A binder for this site on bacterial mannose-6-phosphate isomerase faces a mixed chemical problem. The target's strands and loops place nonpolar side chains beside acidic ones and exposed backbone, and covering the oily parts risks cutting the polar groups off from water.

Target sequence: MTHPINIDEKFSKFSEHWRPKIVAQLNGQDFKLAKIKGEYPFHAHQGEDEMFFCWKGEFILDFEAGESVPVKAGECIVVPKGIRHRPRADEECHIFLIEPQGVKNNGDAVVDAVYDAPMGEWV

Starting minibinder, 68 residues: GPYPLDRLDPAERRRARELLARYLREVEEGAGEGIAAARRRVFRRWAQELSVDDQRYFLIALEAYRQR

Folding the sequences together gives this model.
Amino acid sequence: MTHPINIDEKFSKFSEHWRPKIVAQLNGQDFKLAKIKGEYPFHAHQGEDEMFFCWKGEFILDFEAGESVPVKAGECIVVPKGIRHRPRADEECHIFLIEPQGVKNNGDAVVDAVYDAPMGEWV
Amino acid sequence: GPYPLDRLDPAERRRARELLARYLREVEEGAGEGIAAARRRVFRRWAQELSVDDQRYFLIALEAYRQR
């Protein structure tokens, strides 16, 4: 019998912020978990759309040329390719990121090492 | 960096400008609630109702508009 992936169990295995961990792959997409707190740098992914899904807590998605969008637990939002955005959260928020395999999370941004997570890391 | 409007093909650019014009009209129509509030409300509704491609075209046009 196939065993489900328990998302909260996976979140319990890491404490880093801004360091996404892959939990599953489907149809060329990575399903990643991330813990976020504070403000990420504005960035864009020129070649791919990206979904943010809020699992626990809440965050705000800033669009550099647009408006800020609050995203609460149970909600998701897609950022189209080429669009500059940043997630931010006042308190630790747990999210999924869904995006094609091989995408670097900071996109086109030049970032401090704390935001420069390795690609392809599993949990 | 931002994706410039002139890198879209002509049909995409027309669509982007149409979407921007519609957004600005909807914001103006809602200005009784305050311009900033209308911008946020219309922007967030469009994120739920436009296709990913139309959202992209709209946002590219919005960026070009705001940099004027």

At the start, binder helix 2 lies against the target's strands around Phe63, Glu67 and Val69, while helix 3 reaches target loop residues Ala65, Pro80, Lys81 and Ile83. All structures here, and the binding outcomes drawn from them, are computed rather than measured. Each trial changes the reference, meaning the best design so far, and only changes that improve on it are carried forward.

## Trial 1

Problem: Is R39Y likely to make the binder stickier toward the target?

Solution: No, it is predicted to be far less sticky. In the reference, Arg39 on binder helix 2 forms a salt bridge with target Glu67. With tyrosine there, the binder cannot be placed reliably. A neutral ring cannot pair with a carboxylate as arginine does, which may explain the loss.

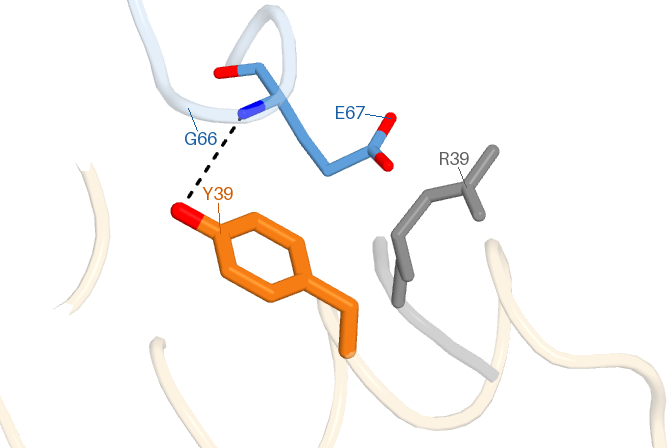
R39Y beside target Gly66 and Glu67, with the old side chain gray, the new one orange and target residues blue. In every panel, a dashed line is a polar contact in that particular model; the description keeps to bonds found in a majority of the models.

## Trial 2

Problem: What binding outcome is expected from F43Q with R56D?

Solution: Binding is likely to be greatly impaired relative to the reference. Binder Phe43, on helix 2, rests against target Phe63, Gly66, Glu67 and Val69. Binder Arg56, on helix 3, lies along target Pro80 and Lys81 and hydrogen-bonds to the latter's backbone. The variant has no dependable binding mode, and losing either the ring or the long hydrogen-bond donor could be responsible.

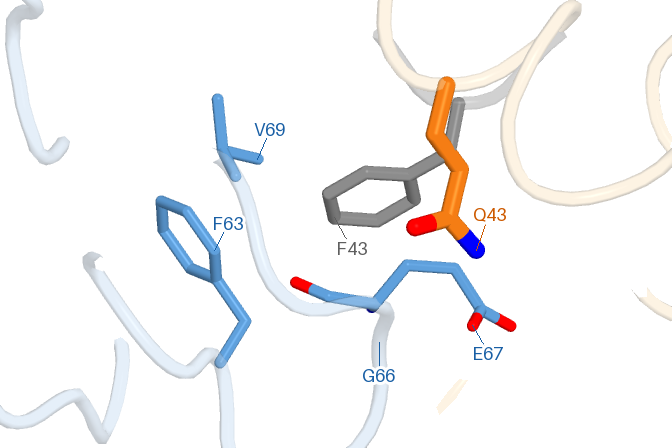
F43Q laid onto the reference pose, near target Phe63, Gly66, Glu67 and Val69.

## Trial 3

Problem: Is this binder improved by F43Y with L59F?

Solution: It appears not; predicted binding worsens sharply. Tyrosine adds a hydroxyl to the binder ring that meets target Phe63 and Val69, while phenylalanine enlarges the helix 3 side chain that meets target Ile83. No convincing complex emerges. Crowding at either position is plausible, but this trial cannot separate them.

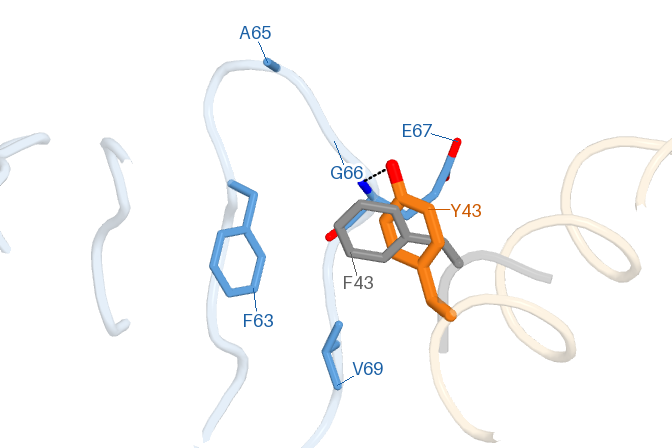
F43Y among target Phe63, Ala65, Gly66, Glu67 and Val69.

## Trial 4

Problem: Might the variant with Y3T, R39L and L59R bind more poorly?

Solution: Yes, much poorer binding is expected. Tyr3, in a binder loop, only grazes target Gln46 and Gly82. The other changes look more disruptive, removing the charge that pairs with target Glu67 and putting a charge beside nonpolar target Ile83. The variant's placement is uncertain, and no single change can be blamed.

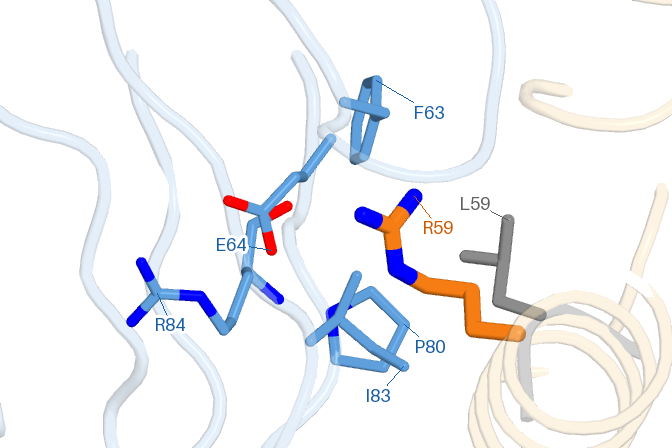
L59R laid onto the reference pose, near target Phe63, Glu64, Pro80, Ile83 and Arg84.

## Trial 5

Problem: Do Y3H, R39Q and L62M make this a better binder?

Solution: No, they are predicted to make a far worse one. Binder Tyr3 is peripheral, and Leu62 on helix 3 only brushes target Ala65 and Gly66. Glutamine keeps binder position 39 polar but cannot form the salt bridge to target Glu67. All three variants lacking Arg39 fail to settle convincingly on the target, which suggests that its charge matters.

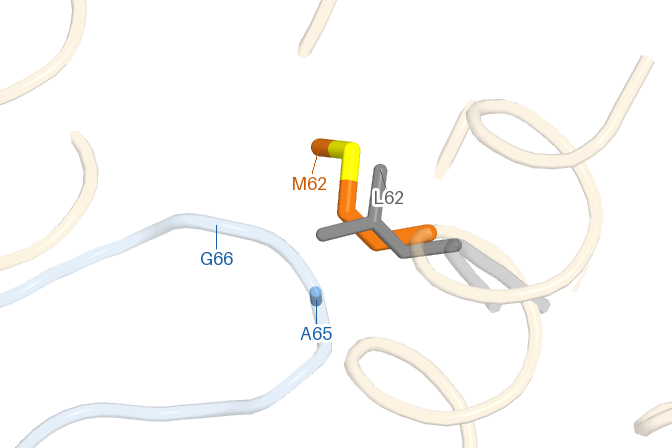
L62M beside target Ala65 and Gly66.

## Trial 6

Problem: Does A47S compromise recognition of the target?

Solution: No, predicted recognition improves. Ala47 on binder helix 2 has no steady contact, and serine only skims target Ile77, so the benefit may be indirect. Binder Arg44 trades its hydrogen bond to the target's Ser68 backbone and its packing against Pro70 for a hydrogen bond to the Pro70 backbone and a salt bridge with target Glu75. Binder Arg7 gains a hydrogen bond to the backbone of target Gly82, and binder Glu63 no longer sits near the like charge of target Glu64. A47S is carried forward.

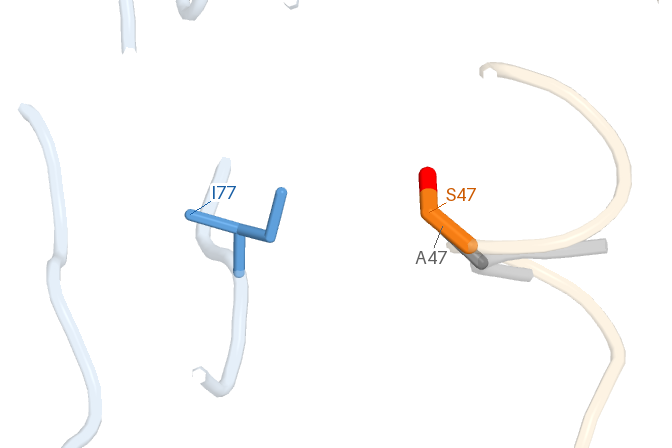
A47S beside target Ile77.

## Trial 7

Problem: Are R40M and F43W likely to make the binder stickier?

Solution: No, it is predicted to be less sticky. On helix 2, binder Arg40 leans on target Glu67, whereas methionine hardly reaches it. Tryptophan keeps only target Val69 of phenylalanine's four partners, suggesting that the larger ring fits poorly. Binder Arg39 and Arg44 also lose their salt bridges.

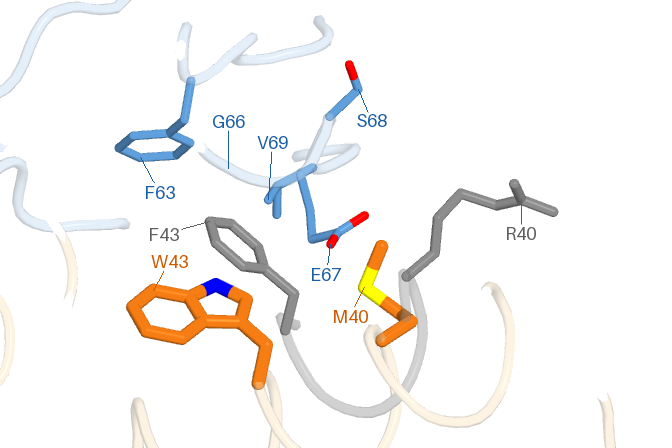
F43W and R40M near target Phe63, Gly66, Glu67, Ser68 and Val69.

## Trial 8

Problem: What binding outcome is expected from E18R?

Solution: Binding is likely impaired relative to the reference. Position 18, on binder helix 1, has no steady target contact with either side chain. Elsewhere, binder Arg7 loses its hydrogen bond to target Gly82, while binder Arg66 gains packing against target Ala65. Direct contacts do not explain this result.

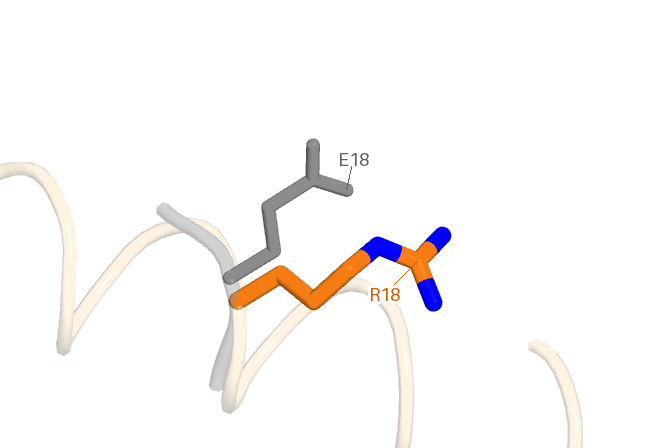
E18R, with no target residue close enough to be drawn.

## Trial 9

Problem: Is this binder improved by Q55F with Y65E?

Solution: It appears so, and the predicted gain is large. Gln55 on binder helix 3 only grazes target Val78 and Pro80, whereas phenylalanine settles against target Phe63 and Pro80, both natural partners for an aromatic ring. Binder Arg44 and Arg66 gain packing, though binder Leu59 loses contact with target Pro80. Binder position 65 has no steady contact before or after, so Phe55 is the likelier contributor, although it is not tested alone. Both changes enter the reference.

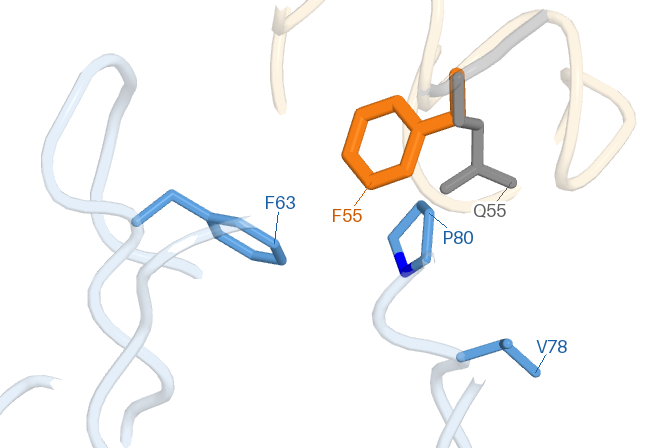
Q55F near target Phe63, Val78 and Pro80.

## Trial 10

Problem: Might the F43Y variant bind the target more poorly?

Solution: Yes, far poorer binding is expected. One added hydroxyl is enough to leave the binder without a reliable position. Binder Phe43 fits against target Phe63, Gly66, Glu67 and Val69, where there may be neither room nor a hydrogen-bond partner for that group. This change alone could account for trial 3.

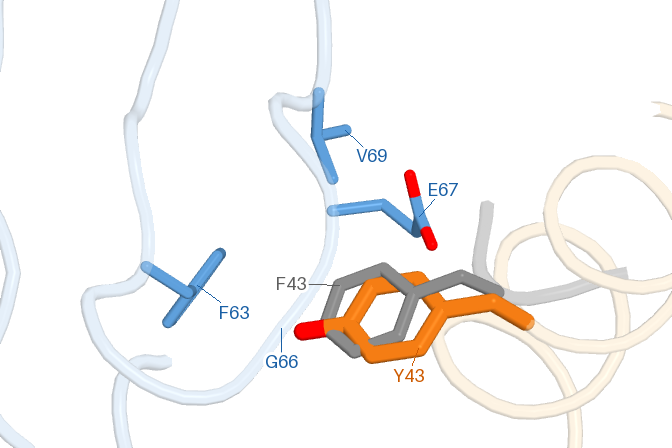
F43Y among target Phe63, Gly66, Glu67 and Val69.

## Trial 11

Problem: Do W46Y and F55N make this a better binder?

Solution: No, the prediction is for a much worse one. Asparagine at binder position 55 still meets target Pro80 but loses target Phe63, and binder Arg44 loses its packing against target Pro70. Position 46 on helix 2 has no steady contact either way. Swapping the ring for a short polar amide is therefore the more plausible cause.

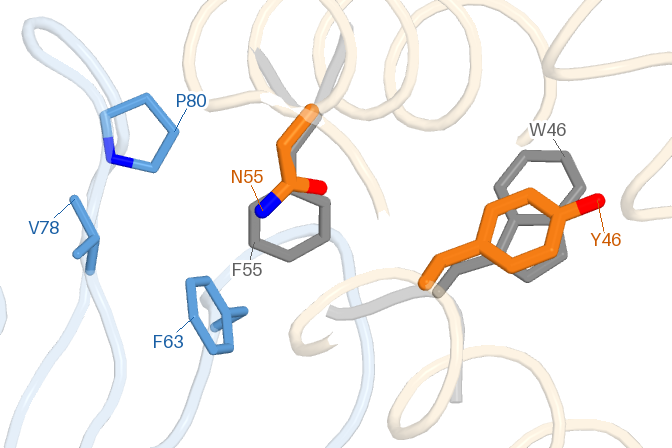
F55N and W46Y, with target Phe63, Val78 and Pro80.

## Trial 12

Problem: Do R15E, E18R and W46Y compromise recognition of the target?

Solution: No, recognition is predicted to improve. None of these binder positions holds a steady target contact, before or after. Elsewhere, binder Val52 gains target Asp49 and binder Leu59 regains target Pro80, while binder Arg44 loses packing against target Pro70. Since E18R alone is unfavorable, the paired charge swap on helix 1 or the smaller ring at 46 may act through the binder's own fold, but the contacts leave this open. All three changes are kept.

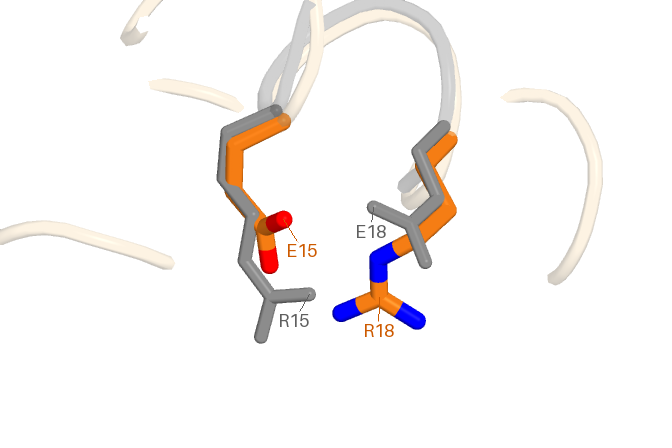
R15E and E18R, with no target residue close enough to be drawn.

## Trial 13

Problem: Are E15Q, R44Y and S47A likely to make the binder stickier?

Solution: No, it is expected to be less sticky. Binder Tyr44 rests on target Val69 but gives up arginine's salt bridge to target Glu75 and hydrogen bond to the Pro70 backbone. Binder Arg7 and Arg56 also lose their bonds to target backbone. Binder Gln15 makes no steady contact, and Ala47 just brushes target Ile77. The lost polar links probably matter, although undoing A47S may share responsibility with R44Y.

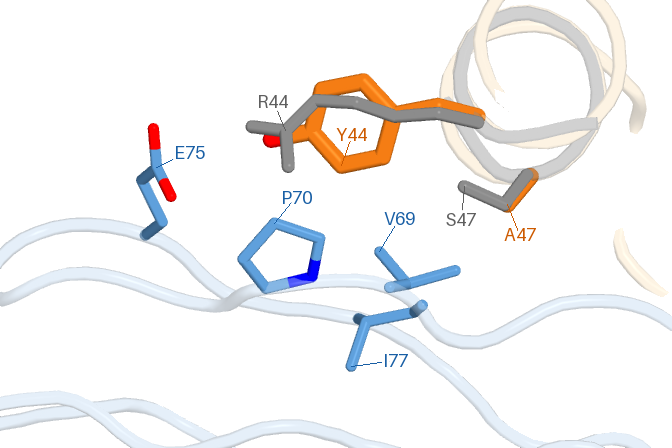
R44Y and S47A near target Val69, Pro70, Glu75 and Ile77.

## Trial 14

Problem: What binding outcome is expected from R44F, S47V and I60F?

Solution: Binding is likely to be severely impaired relative to the reference. Each new binder side chain finds packing: Phe44 on target Val69 and Pro70, Val47 on target Ile77, and Phe60, on helix 3, on target Gly82 and Ile83. However, the polar links of binder Arg44 vanish, as do the hydrogen bonds of binder Arg7 and Arg56, and Arg56 now sits near positively charged target Lys81. Extra nonpolar contact apparently cannot repay those losses.

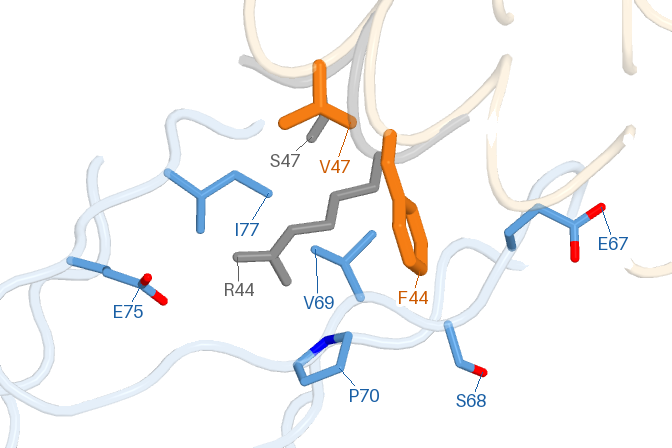
R44F and S47V near target Glu67, Ser68, Val69, Pro70, Glu75 and Ile77.

## Trial 15

Problem: Is this binder improved by L59K?

Solution: It appears not; computed binding worsens greatly. In the reference, binder Leu59 nestles among target Phe63, Pro80 and Ile83, and with lysine no trustworthy complex is found. Burying a charge among three nonpolar residues is probably too costly, which also fits the arginine variant in trial 4.

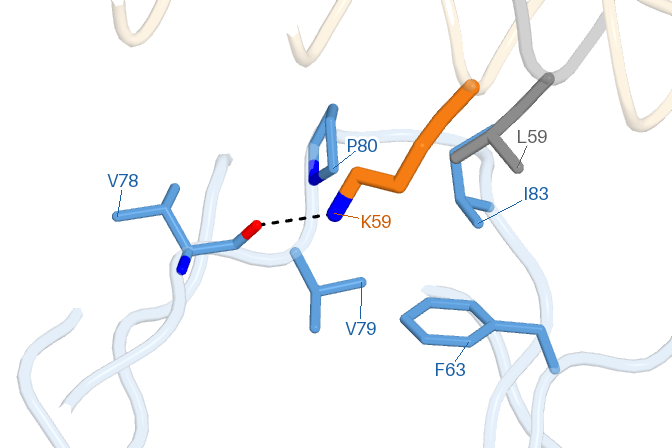
L59K near target Phe63, Val78, Val79, Pro80 and Ile83.

## Trial 16

Problem: Might the V52I variant bind the target more poorly?

Solution: Yes, poorer binding is expected. Val52 on binder helix 3 touches target Asp49 and Pro80. Isoleucine, one carbon larger, keeps Pro80 but exchanges Asp49 for target Val78. That nonpolar pairing looks reasonable, so the contacts give no clear explanation, though space may be tight.

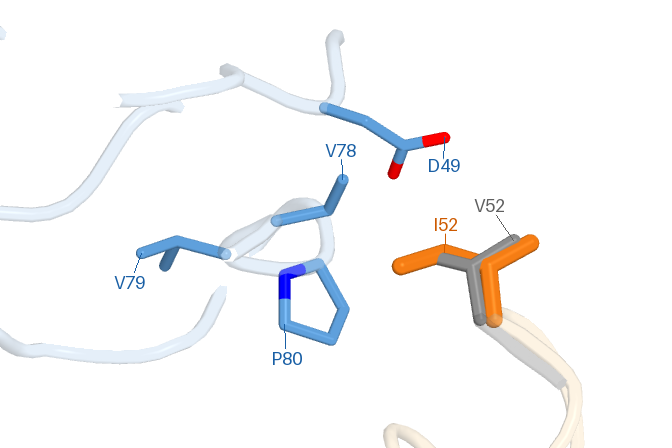
V52I near target Asp49, Val78, Val79 and Pro80.

## Trial 17

Problem: Do E15R, R18E and F55Q make this a better binder?

Solution: No, a far worse one is predicted. All three restore starting residues. Binder Gln55 loses target Phe63 and only skims target Val78 and Pro80, while the helix 1 positions still lack steady contacts. Binder Arg7 and Val52 let go of target Gly82 and Asp49, respectively, and new hydrogen bonds from the binder's Gly1 backbone to target Gln46 and Asp108 do not appear to compensate. Like trial 11, this points to Phe55 without isolating it.

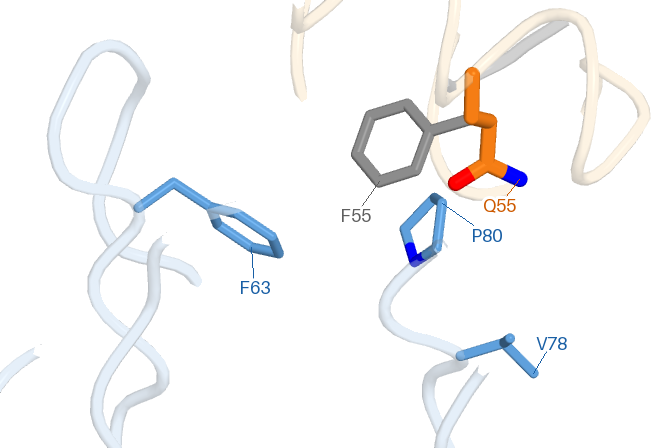
F55Q near target Phe63, Val78 and Pro80.

## Trial 18

Problem: Do F43H and R56I compromise recognition of the target?

Solution: Yes, predicted recognition is badly compromised. Histidine offers a smaller, more polar ring to target Phe63 and Val69, and isoleucine's side chain cannot replace arginine's hydrogen bond to the backbone of target Lys81. The variant has no well-defined placement, and either change could be the cause.

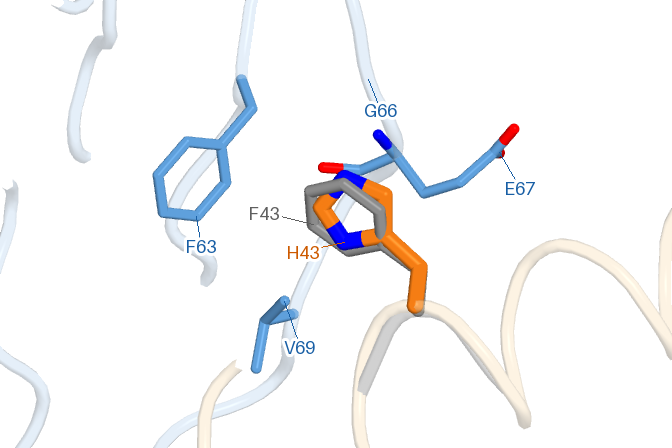
F43H laid onto the reference pose, near target Phe63, Gly66, Glu67 and Val69.

## What this target wants

The best design overall comes from trial 12. It carries R15E, E18R, W46Y, A47S, Q55F and Y65E, and is predicted to bind far better than the start, with a confidently modelled interface.

Final sequence: GPYPLDRLDPAERREARRLLARYLREVEEGAGEGIAAARRRVFRRYSQELSVDDFRYFLIALEAERQR

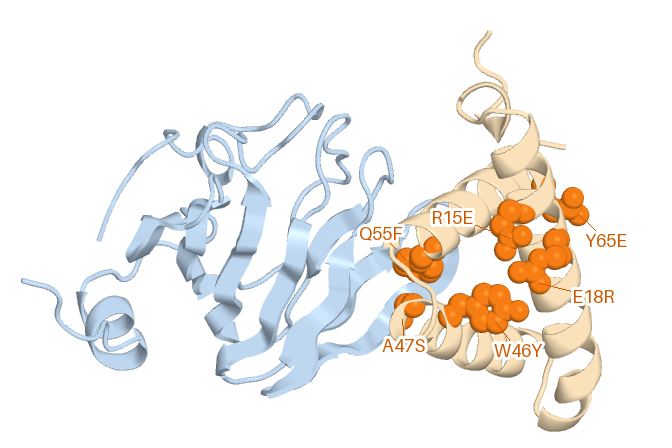
The final complex, with the target pale blue, the binder pale orange and side chains that differ from the start as orange spheres.

The predictions favor a nonpolar center in which binder Phe43, Phe55 and Leu59 all meet target Phe63 and between them cover target Val69, Pro80 and Ile83. Fit appears to matter as much as oiliness: phenylalanine is preferred to tyrosine at binder position 43, and valine to isoleucine at 52.

Around that center, they favor arginines that reach acidic groups or exposed backbone. Binder Arg44 pairs with target Glu75, and binder Arg7 and Arg56 bond to the backbone of target Gly82 and Lys81. In the final model, binder Arg39 lies against target Glu67 while binder Arg66 supplies the salt bridge to it. Serine is favored at binder position 47, and the changes at 15, 18 and 46 are supported only as a set.

The predictions disfavor removing Arg39, placing a charge at binder position 59, and designs that put polar side chains at 43 or 55 or trade the surrounding salt bridges and hydrogen bonds for nonpolar bulk.